Which surface of the target does the binder cover? It is a helical face of the DUF222 domain-containing protein from Actinomycetes, and the binder is a nanobody. Residues are numbered sequentially along each chain shown, not by an antibody scheme.

Target sequence: MTEAIDLALADKTQETPAIEALVGVALTGTDRAFIERCCLKAGSSTSSGAKLLGIAGLCLGHTARRFGRLSPEAIRLARSLAARARLDPSDVSTNAIDGHDDITWILRRARAKWRRGRR

Starting nanobody: QVQLVESGGGLAQAGGSLRLSCAASGRSVSFFAAAWFRQPPGKEREFVAAGVFSSGSTYYADSVKGRFTISRDNAKNTVYLQMNSLKPEDTAVYYCAAILIERDSEFRLKEYWGQGTQVTVSS

Predicted starting complex, target first:
């Protein structure tokens, strides 16, 4: 999986295979930390194109929905990608906005349960 | 507006079969990928099956391999989970998650989740 991302970073014709691989990992992975590492690799690289950057954010949103939590580093990346997408969708595709909205909703919902007390 | 509509859940006997459907309603979308997750009573949500349809790849949790099959019907814009040889341990709320292509913008992928459908398998 990480090899597909590496290929896309070296050769932009490999972006679609990298998107497919990242989506596959996010949907199927049982190890949240590994999924996050793949998303961070794709989403932190200056060599990643706008589609791959946006999909990294989207996949972090999916990961939050699956596991109910994300690492602080992943949350910071998702927020940054969404902000970049709002400023310029050709820099980061708007998929990142959708991903960050999911993360915000999931984490707010978890915090609200905590504040109401557990039964 | 796009919605995922899950159906096909219900009560089954051990050894029986059910087919879950996840239909994308609304025009201008098709499946890029989809997955089924389930949440057994009192347990965390777990992965069941997935397909990345552009590549043709399918994936299954070990607990369902050989018994469950994910498939897609493009004409009906529907993803299926065929569940055979059902066990009481398969009792759960099943969720469809999908990544759809919006047909008016090929680069835009959008994630949707269904509300869940109950599957109960009695011994």
């Amino acid at each position: 999986m990480t090899e597909a991302i590496d290929l896309a970073l070296a050769d932009k014709t490999q972006e679609t295979p990298a998107i497919e691989a990242l989506v596959g990992v996010a949907l199927t992975g049982t190890d949240r930390a590994f999924i996050e590492r793949c998303c961070l690799k794709a989403g932190s690289s200056t060599s990643s194109g706008a589609k791959l950057l946006g999909i990294a954010g989207l996949c972090l949103g999916h990961t939050a929905r699956r596991f109910g939590r994300l690492s602080p580093e992943a949350i910071r990346l998702a927020r940054s990608l969404a902000a970049r997408a709002r400023l310029d969708p050709s820099d980061v595709s708007t998929n990142a906005i959708d991903g960050h909205d999911d993360i915000t909703w999931i984490l707010r919902r978890a915090r609200a349960k905590w504040r109401r007390g557990r039964r | 507006q796009v919605q995922l509509v899950e159906s096909g859940g219900g009560l089954a006997q051990a050894g029986g079969s059910l087919r879950l459907s996840c239909a994308a309603s609304g025009r201008s979308v098709s499946f890029f990928a989809a997955a089924w997750f389930r949440q057994p009573p009192g347990k965390e949500r777990e992965f069941v099956a997935a397909g990345v349809f552009s590549s043709g790849s399918t994936y299954y949790a070990d607990s369902v391999k050989g018994r469950f099959t994910i498939s897609r019907d493009n004409a009906k814009n529907t993803v299926y989970l065929q569940m055979n040889s059902l066990k009481p341990e398969d009792t759960a709320v099943y969720y469809c998650a999908a990544i759809l292509i919006e047909r008016d913008s090929e680069f835009r992928l959008k994630e949707y989740w269904g509300q869940g459908t109950q599957v109960t398998v009695s011994s």

What does that face offer? Target residues E20, V23, L27 and T28 form a mostly greasy stretch, with K51 and I55 nearby. H62, R65 and R66 make a basic patch, while T94, N95, D98 and D102 add polar and acidic groups. In the starting design, CDR1 and CDR2 lie over the first stretch. CDR3 reaches the rest: F107 against K51, R108 paired with D98, and E111 at H62.

How are changes judged? Both the structures and the effects of the mutations come from a prediction model's view of the interface, not from measurement, so whether any design really binds is unknown. Each variant is compared with the incumbent, the best design so far.

## I99M + E111Y

What happens when two CDR3 positions change together, I99 to methionine and E111 to tyrosine? Computed binding stays about level, and the starting design remains the incumbent. M99 still touches target V23 and adds H62. E111 hydrogen-bonds to H62 but sits near the like charge of D102; Y111 instead spreads over L58, G61, H62 and R65 and hydrogen-bonds to D102 and to the backbone of G61 and H62. These extra contacts bring no predicted gain, and they don't explain why.

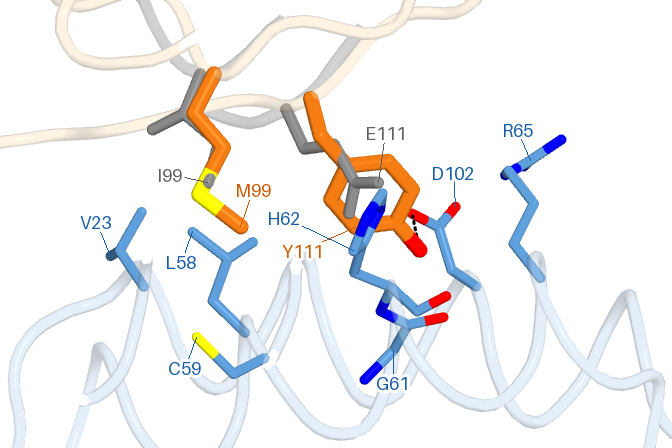
Close-up of I99M + E111Y, with old side chains gray, new ones orange, and target residues V23, L58, C59, G61, H62, R65 and D102 blue. Throughout, dashed lines are the polar contacts of just the one model drawn; only those that persist from model to model count as bonds in the text.

## V52I + S54T + R108K

What do two CDR2 mutations, V52I and S54T, do alongside R108K in CDR3? Computed binding goes up sharply, and this variant becomes the incumbent. I52 now packs against target E20, V23 and G24, where V52 made only slight contact. T54 keeps the hydrogen bond to E20. K108 keeps the salt bridge with D98 and the bond to T94, adding one to T94's backbone. I99 loses its packing on V23. The larger greasy side chain at 52 probably suits V23, but the three mutations can't be ranked separately.

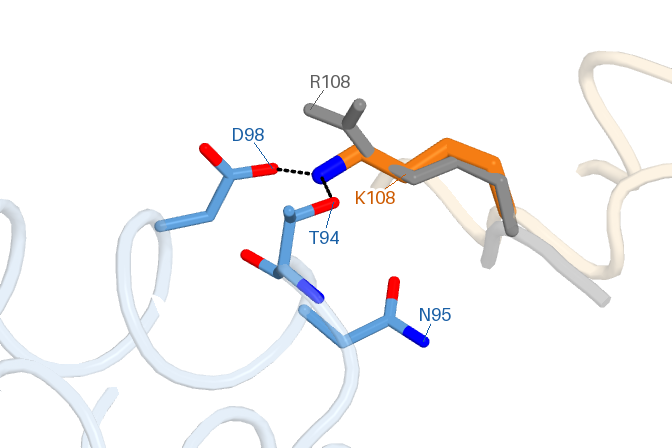
Close-up of R108K, with target residues T94, N95 and D98.

## F107I + K110H + E111L

Can three CDR3 positions take isoleucine, histidine and leucine at once? Computed binding drops sharply, so the incumbent stays. F107 packs on target I19, K51 and I55, whereas I107 only grazes N95. H110 stays near D98, as K110 did. L111 still rests on H62 but gives up the hydrogen bond. I99 regains V23, which doesn't make up the difference. Losing the broad aromatic ring at 107 is a likely contributor, though the variant doesn't isolate it.

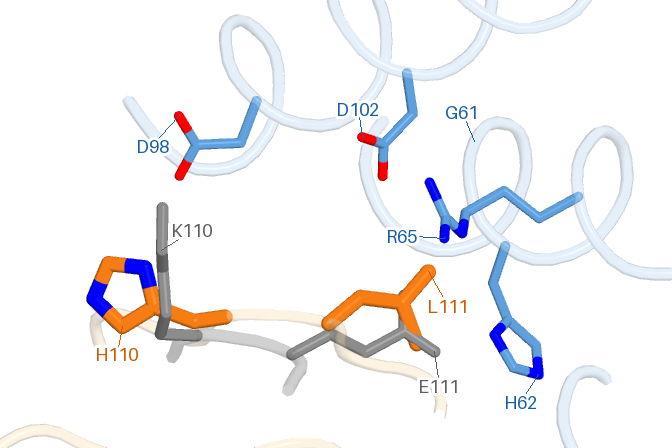
Close-up of K110H + E111L, with target residues G61, H62, R65, D98 and D102.

## T54S + E111S

What if serine replaces both T54 in CDR2 and E111 in CDR3? Computed binding goes down, a plain loss rather than a collapse, and the incumbent is kept. S54 holds the same hydrogen bond to target E20. S111 also keeps its bond to H62, but no longer packs there, and the like charge near D102 is gone. The smaller side chain at 111 may simply cover less of H62.

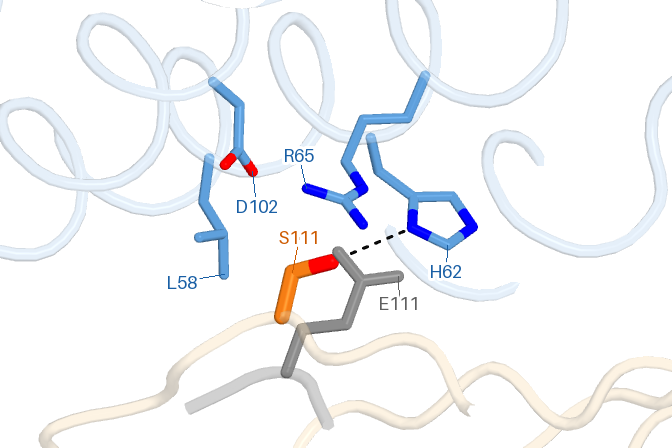
Close-up of E111S, with target residues L58, H62, R65 and D102.

## A33R + Y59T

How does the interface respond to arginine at A33 in CDR1 and threonine at Y59 in CDR2? Computed binding falls steeply, and the incumbent holds its place. A33 is a small residue close to target V23 and L27, while Y59 packs on M1 and T28. The model finds no reliable placement for the variant, so there are no new contacts to compare. Arginine's bulk at a tight spot may be part of the problem.

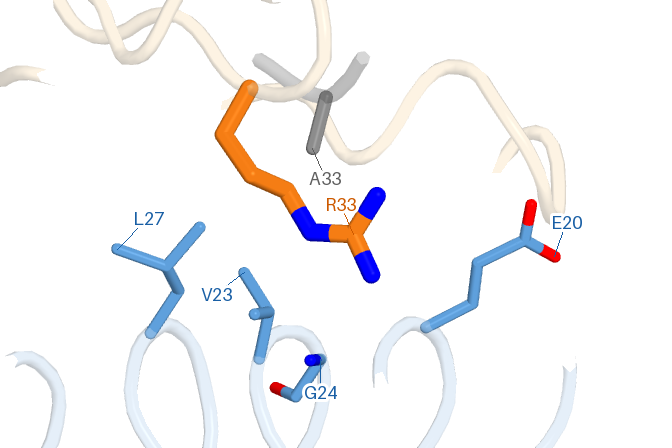
Close-up of A33R, with target residues E20, V23, G24 and L27.

## A33K + A50T

Does lysine fare differently at 33, with A50 in CDR2 turned to threonine? It doesn't: computed binding is far lower, and the incumbent is unchanged. Both alanines lie near target L27, with A33 also by V23 and A50 by T28. Again the predicted pose is too uncertain to read. Each replacement is larger than alanine, so crowding is a reasonable guess for either.

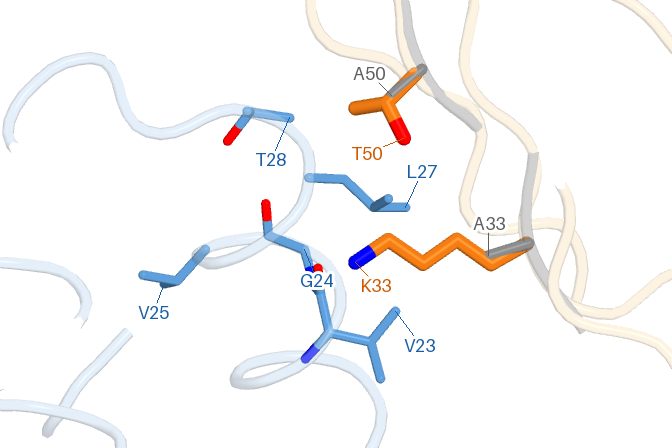
Close-up of A33K + A50T laid onto the earlier design's pose, with target residues V23, G24, V25, L27 and T28.

## F32L + T54H

What follows from leucine at F32 in CDR1 and histidine at T54 in CDR2? A large fall in computed binding follows, and the variant is dropped. In the incumbent, F32 packs on target I19, E20 and V23, and T54 hydrogen-bonds to E20. The variant's placement can't be trusted, so the fate of those contacts is unknown. Leucine does lack the aromatic ring, which may matter beside V23.

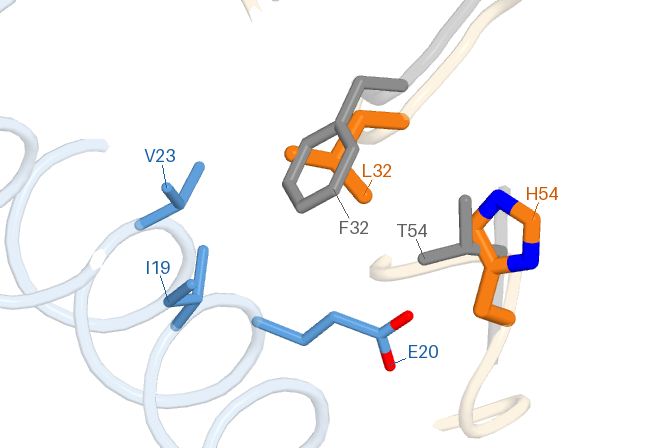
Close-up of F32L + T54H, with target residues I19, E20 and V23.

## S55P + F107A

Can CDR2 take proline at S55 while CDR3 gives up its phenylalanine at 107 for alanine? Computed binding sinks far below the incumbent, which stays. S55 only brushes target E20, but F107 packs on I19, K51 and I55. No dependable pose emerges. Alanine is too small to fill the space of a phenyl ring, a plausible cause, though the proline can't be cleared.

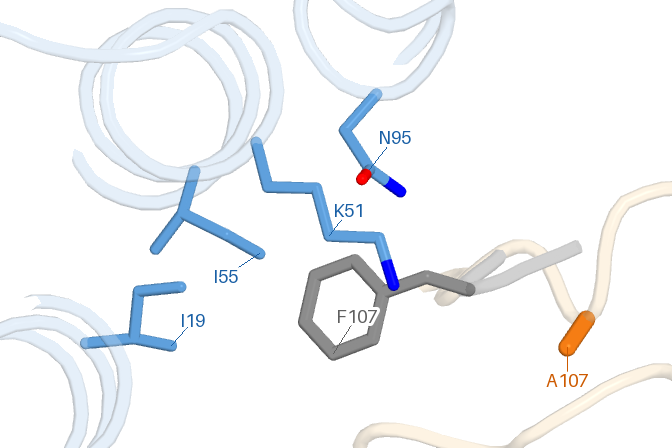
Close-up of F107A, with target residues I19, K51, I55 and N95.

## I52T + E111R

What if I52 in CDR2 becomes threonine and E111 in CDR3 becomes arginine? Computed binding is much reduced, and the incumbent survives. I52 packs on target E20, V23 and G24; E111 bonds to and packs on H62. The model is unsure where the variant sits. Arginine would bring positive charge towards R65, a likely clash of like charges, but the loss of a greasy side chain at 52 could count as well.

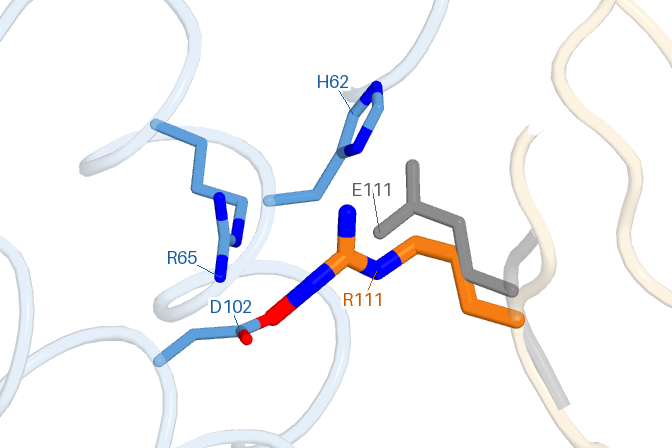
Close-up of E111R, with target residues H62, R65 and D102.

## T54N + L109N

Is asparagine acceptable at both T54 in CDR2 and L109 in CDR3? The prediction says no, with computed binding far down and the incumbent retained. T54 hydrogen-bonds to target E20, while L109 packs on I55 and its backbone bonds to N95. The variant's pose is unreliable. A polar side chain is probably a poor match for I55.

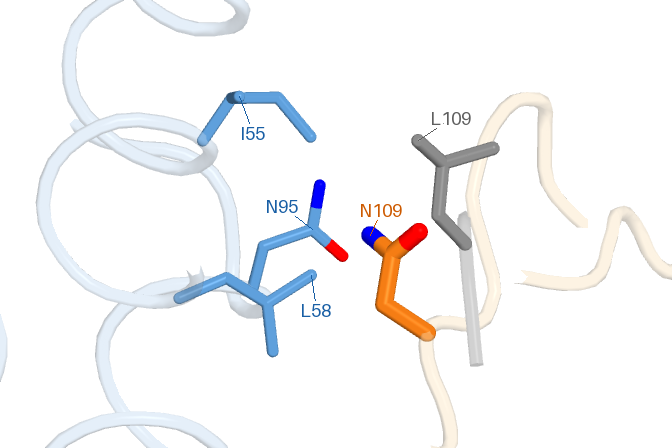
Close-up of L109N, with target residues I55, L58 and N95.

## S55V + K108L

What happens with valine at S55 in CDR2 and leucine at K108 in CDR3? Computed binding drops heavily, and the incumbent remains. V55 stays loosely near target E20, much as S55 did. L108 only skims T94 and N95, losing the hydrogen bonds to T94 and the salt bridge with D98. I99 does regain V23. An uncharged side chain can't pair with D98, which is the likeliest reason for the fall.

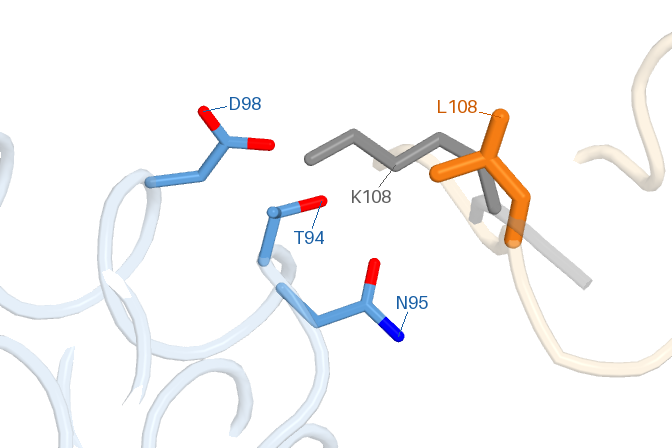
Close-up of K108L, with target residues T94, N95 and D98.

## A33V + Y59L + K110S

Can A33 in CDR1 accept valine, with Y59L in CDR2 and K110S in CDR3? Computed binding again plunges, and the variant is set aside. The incumbent has A33 near target V23 and L27, Y59 packed on M1 and T28, and K110 close to D98. The model offers no trustworthy arrangement to replace this. Valine is uncharged, so if position 33 is at fault, size is a better suspect than charge.

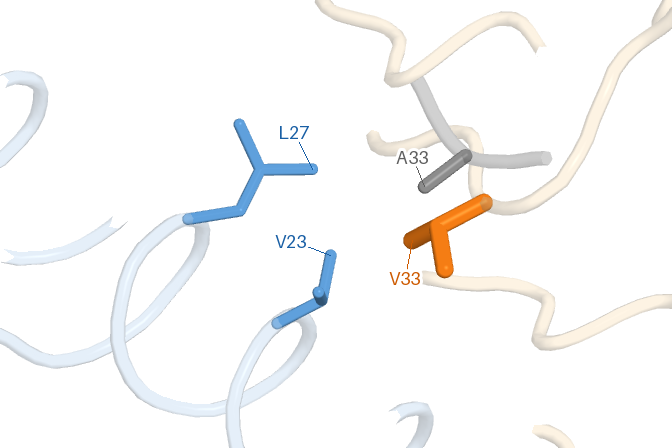
Close-up of A33V, with target residues V23 and L27.

## F32Y + E111D

What do tyrosine at F32 in CDR1 and aspartate at E111 in CDR3 do together? Computed binding goes up, and the variant becomes the incumbent. Y32 keeps target V23 but no longer packs on I19 or E20. D111 retains both the hydrogen bond and the packing at H62, and its backbone gains a bond to R65, though D102's like charge is still close. The added bond may help; the pair doesn't show which mutation matters more.

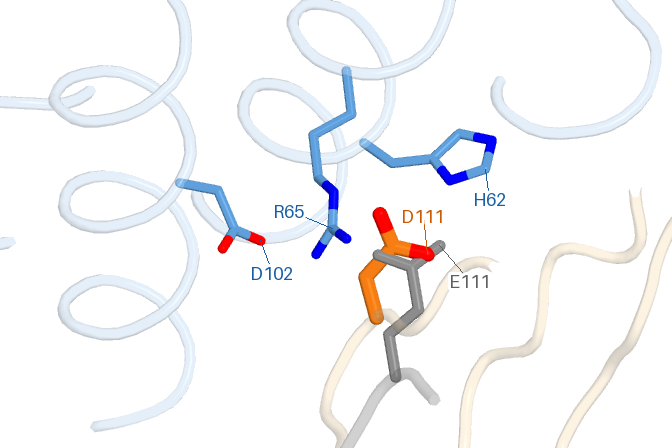
Close-up of E111D, with target residues H62, R65 and D102.

## I99L + L109I

What if leucine and isoleucine trade places in CDR3, as I99L and L109I? Computed binding goes up once more, and this variant is carried forward. L99 packs on target V23, which I99 only grazed. I109 shifts its packing from I55 to L58 and keeps the backbone bond to N95. A50 also now packs on L27. Both side chains stay greasy and similar in size, so the gain probably reflects a better fit.

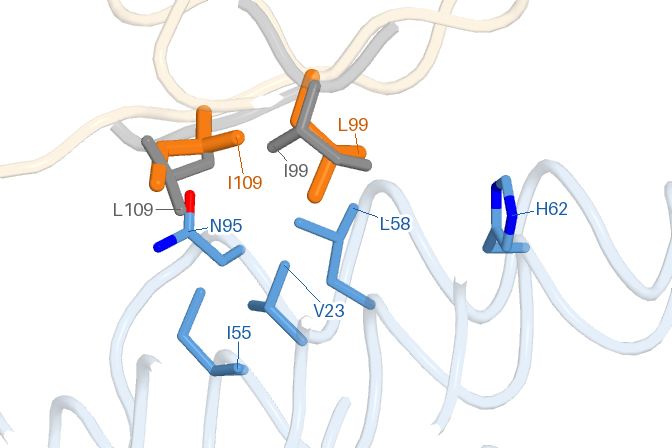
Close-up of I99L + L109I, with target residues V23, I55, L58, H62 and N95.

## L99Y + F107Y

Would tyrosine serve at both L99 and F107 in CDR3? Computed binding falls far, and the incumbent stands. Y99 reaches more of the target, touching V23, L27, C59 and H62. Y107 holds K51 and its backbone bond to N95 but loses I19 and I55. Elsewhere, A50 loses L27, I52 loses V23, and K108 loses its bond to T94's backbone. Tyrosine's polar hydroxyl may suit the greasy pocket at 107 poorly.

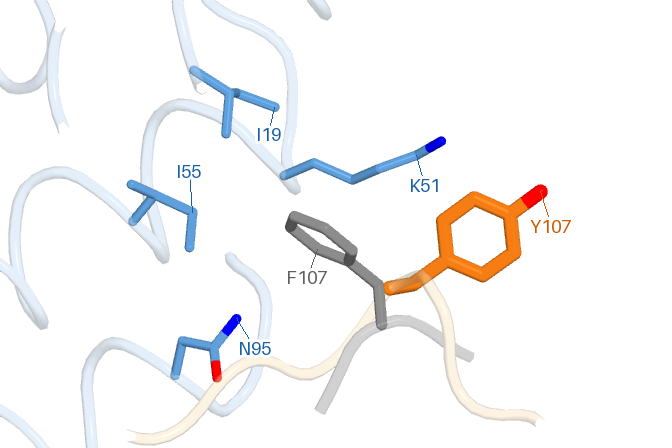
Close-up of F107Y, with target residues I19, K51, I55 and N95.

## The design that remains

Which design is best overall? It is the start plus F32Y + V52I + S54T + I99L + R108K + L109I + E111D, with computed binding far above the starting design's and a confidently predicted interface.

Final nanobody: QVQLVESGGGLAQAGGSLRLSCAASGRSVSFYAAAWFRQPPGKEREFVAAGIFTSGSTYYADSVKGRFTISRDNAKNTVYLQMNSLKPEDTAVYYCAALLIERDSEFKIKDYWGQGTQVTVSS

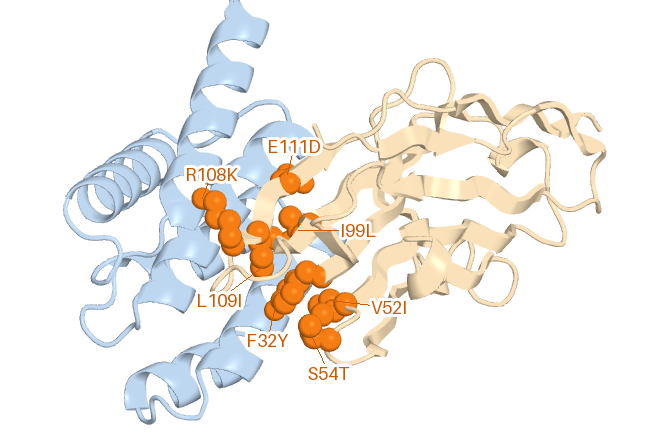
The whole final complex, with the target pale blue, the binder pale orange, and the side chains that differ from the start as orange spheres.

## What this target wants from a binder

Which positions carry the predicted interface? The predictions favor greasy side chains at 52, 99 and 109, over target V23 and L58, and phenylalanine at 107, against I19, K51 and I55. Isoleucine, alanine and tyrosine at 107 all appear in variants that fall far, though always with other mutations.

Where does charge matter? Position 108 favors a positive side chain facing D98. Position 111 does best as aspartate beside H62 and R65; tyrosine holds level in the starting design, while leucine, serine and arginine appear only in losing variants.

What is best avoided? Larger residues at 33 are the clearest warning, since arginine, lysine and valine all sit in steep falls. Threonine or serine at 54 keeps the bond to E20, whereas histidine and asparagine come with large losses. An aromatic at 32 and tyrosine at 59 also look worth keeping. As nearly every mutation was tested in company, these are leanings, not proofs.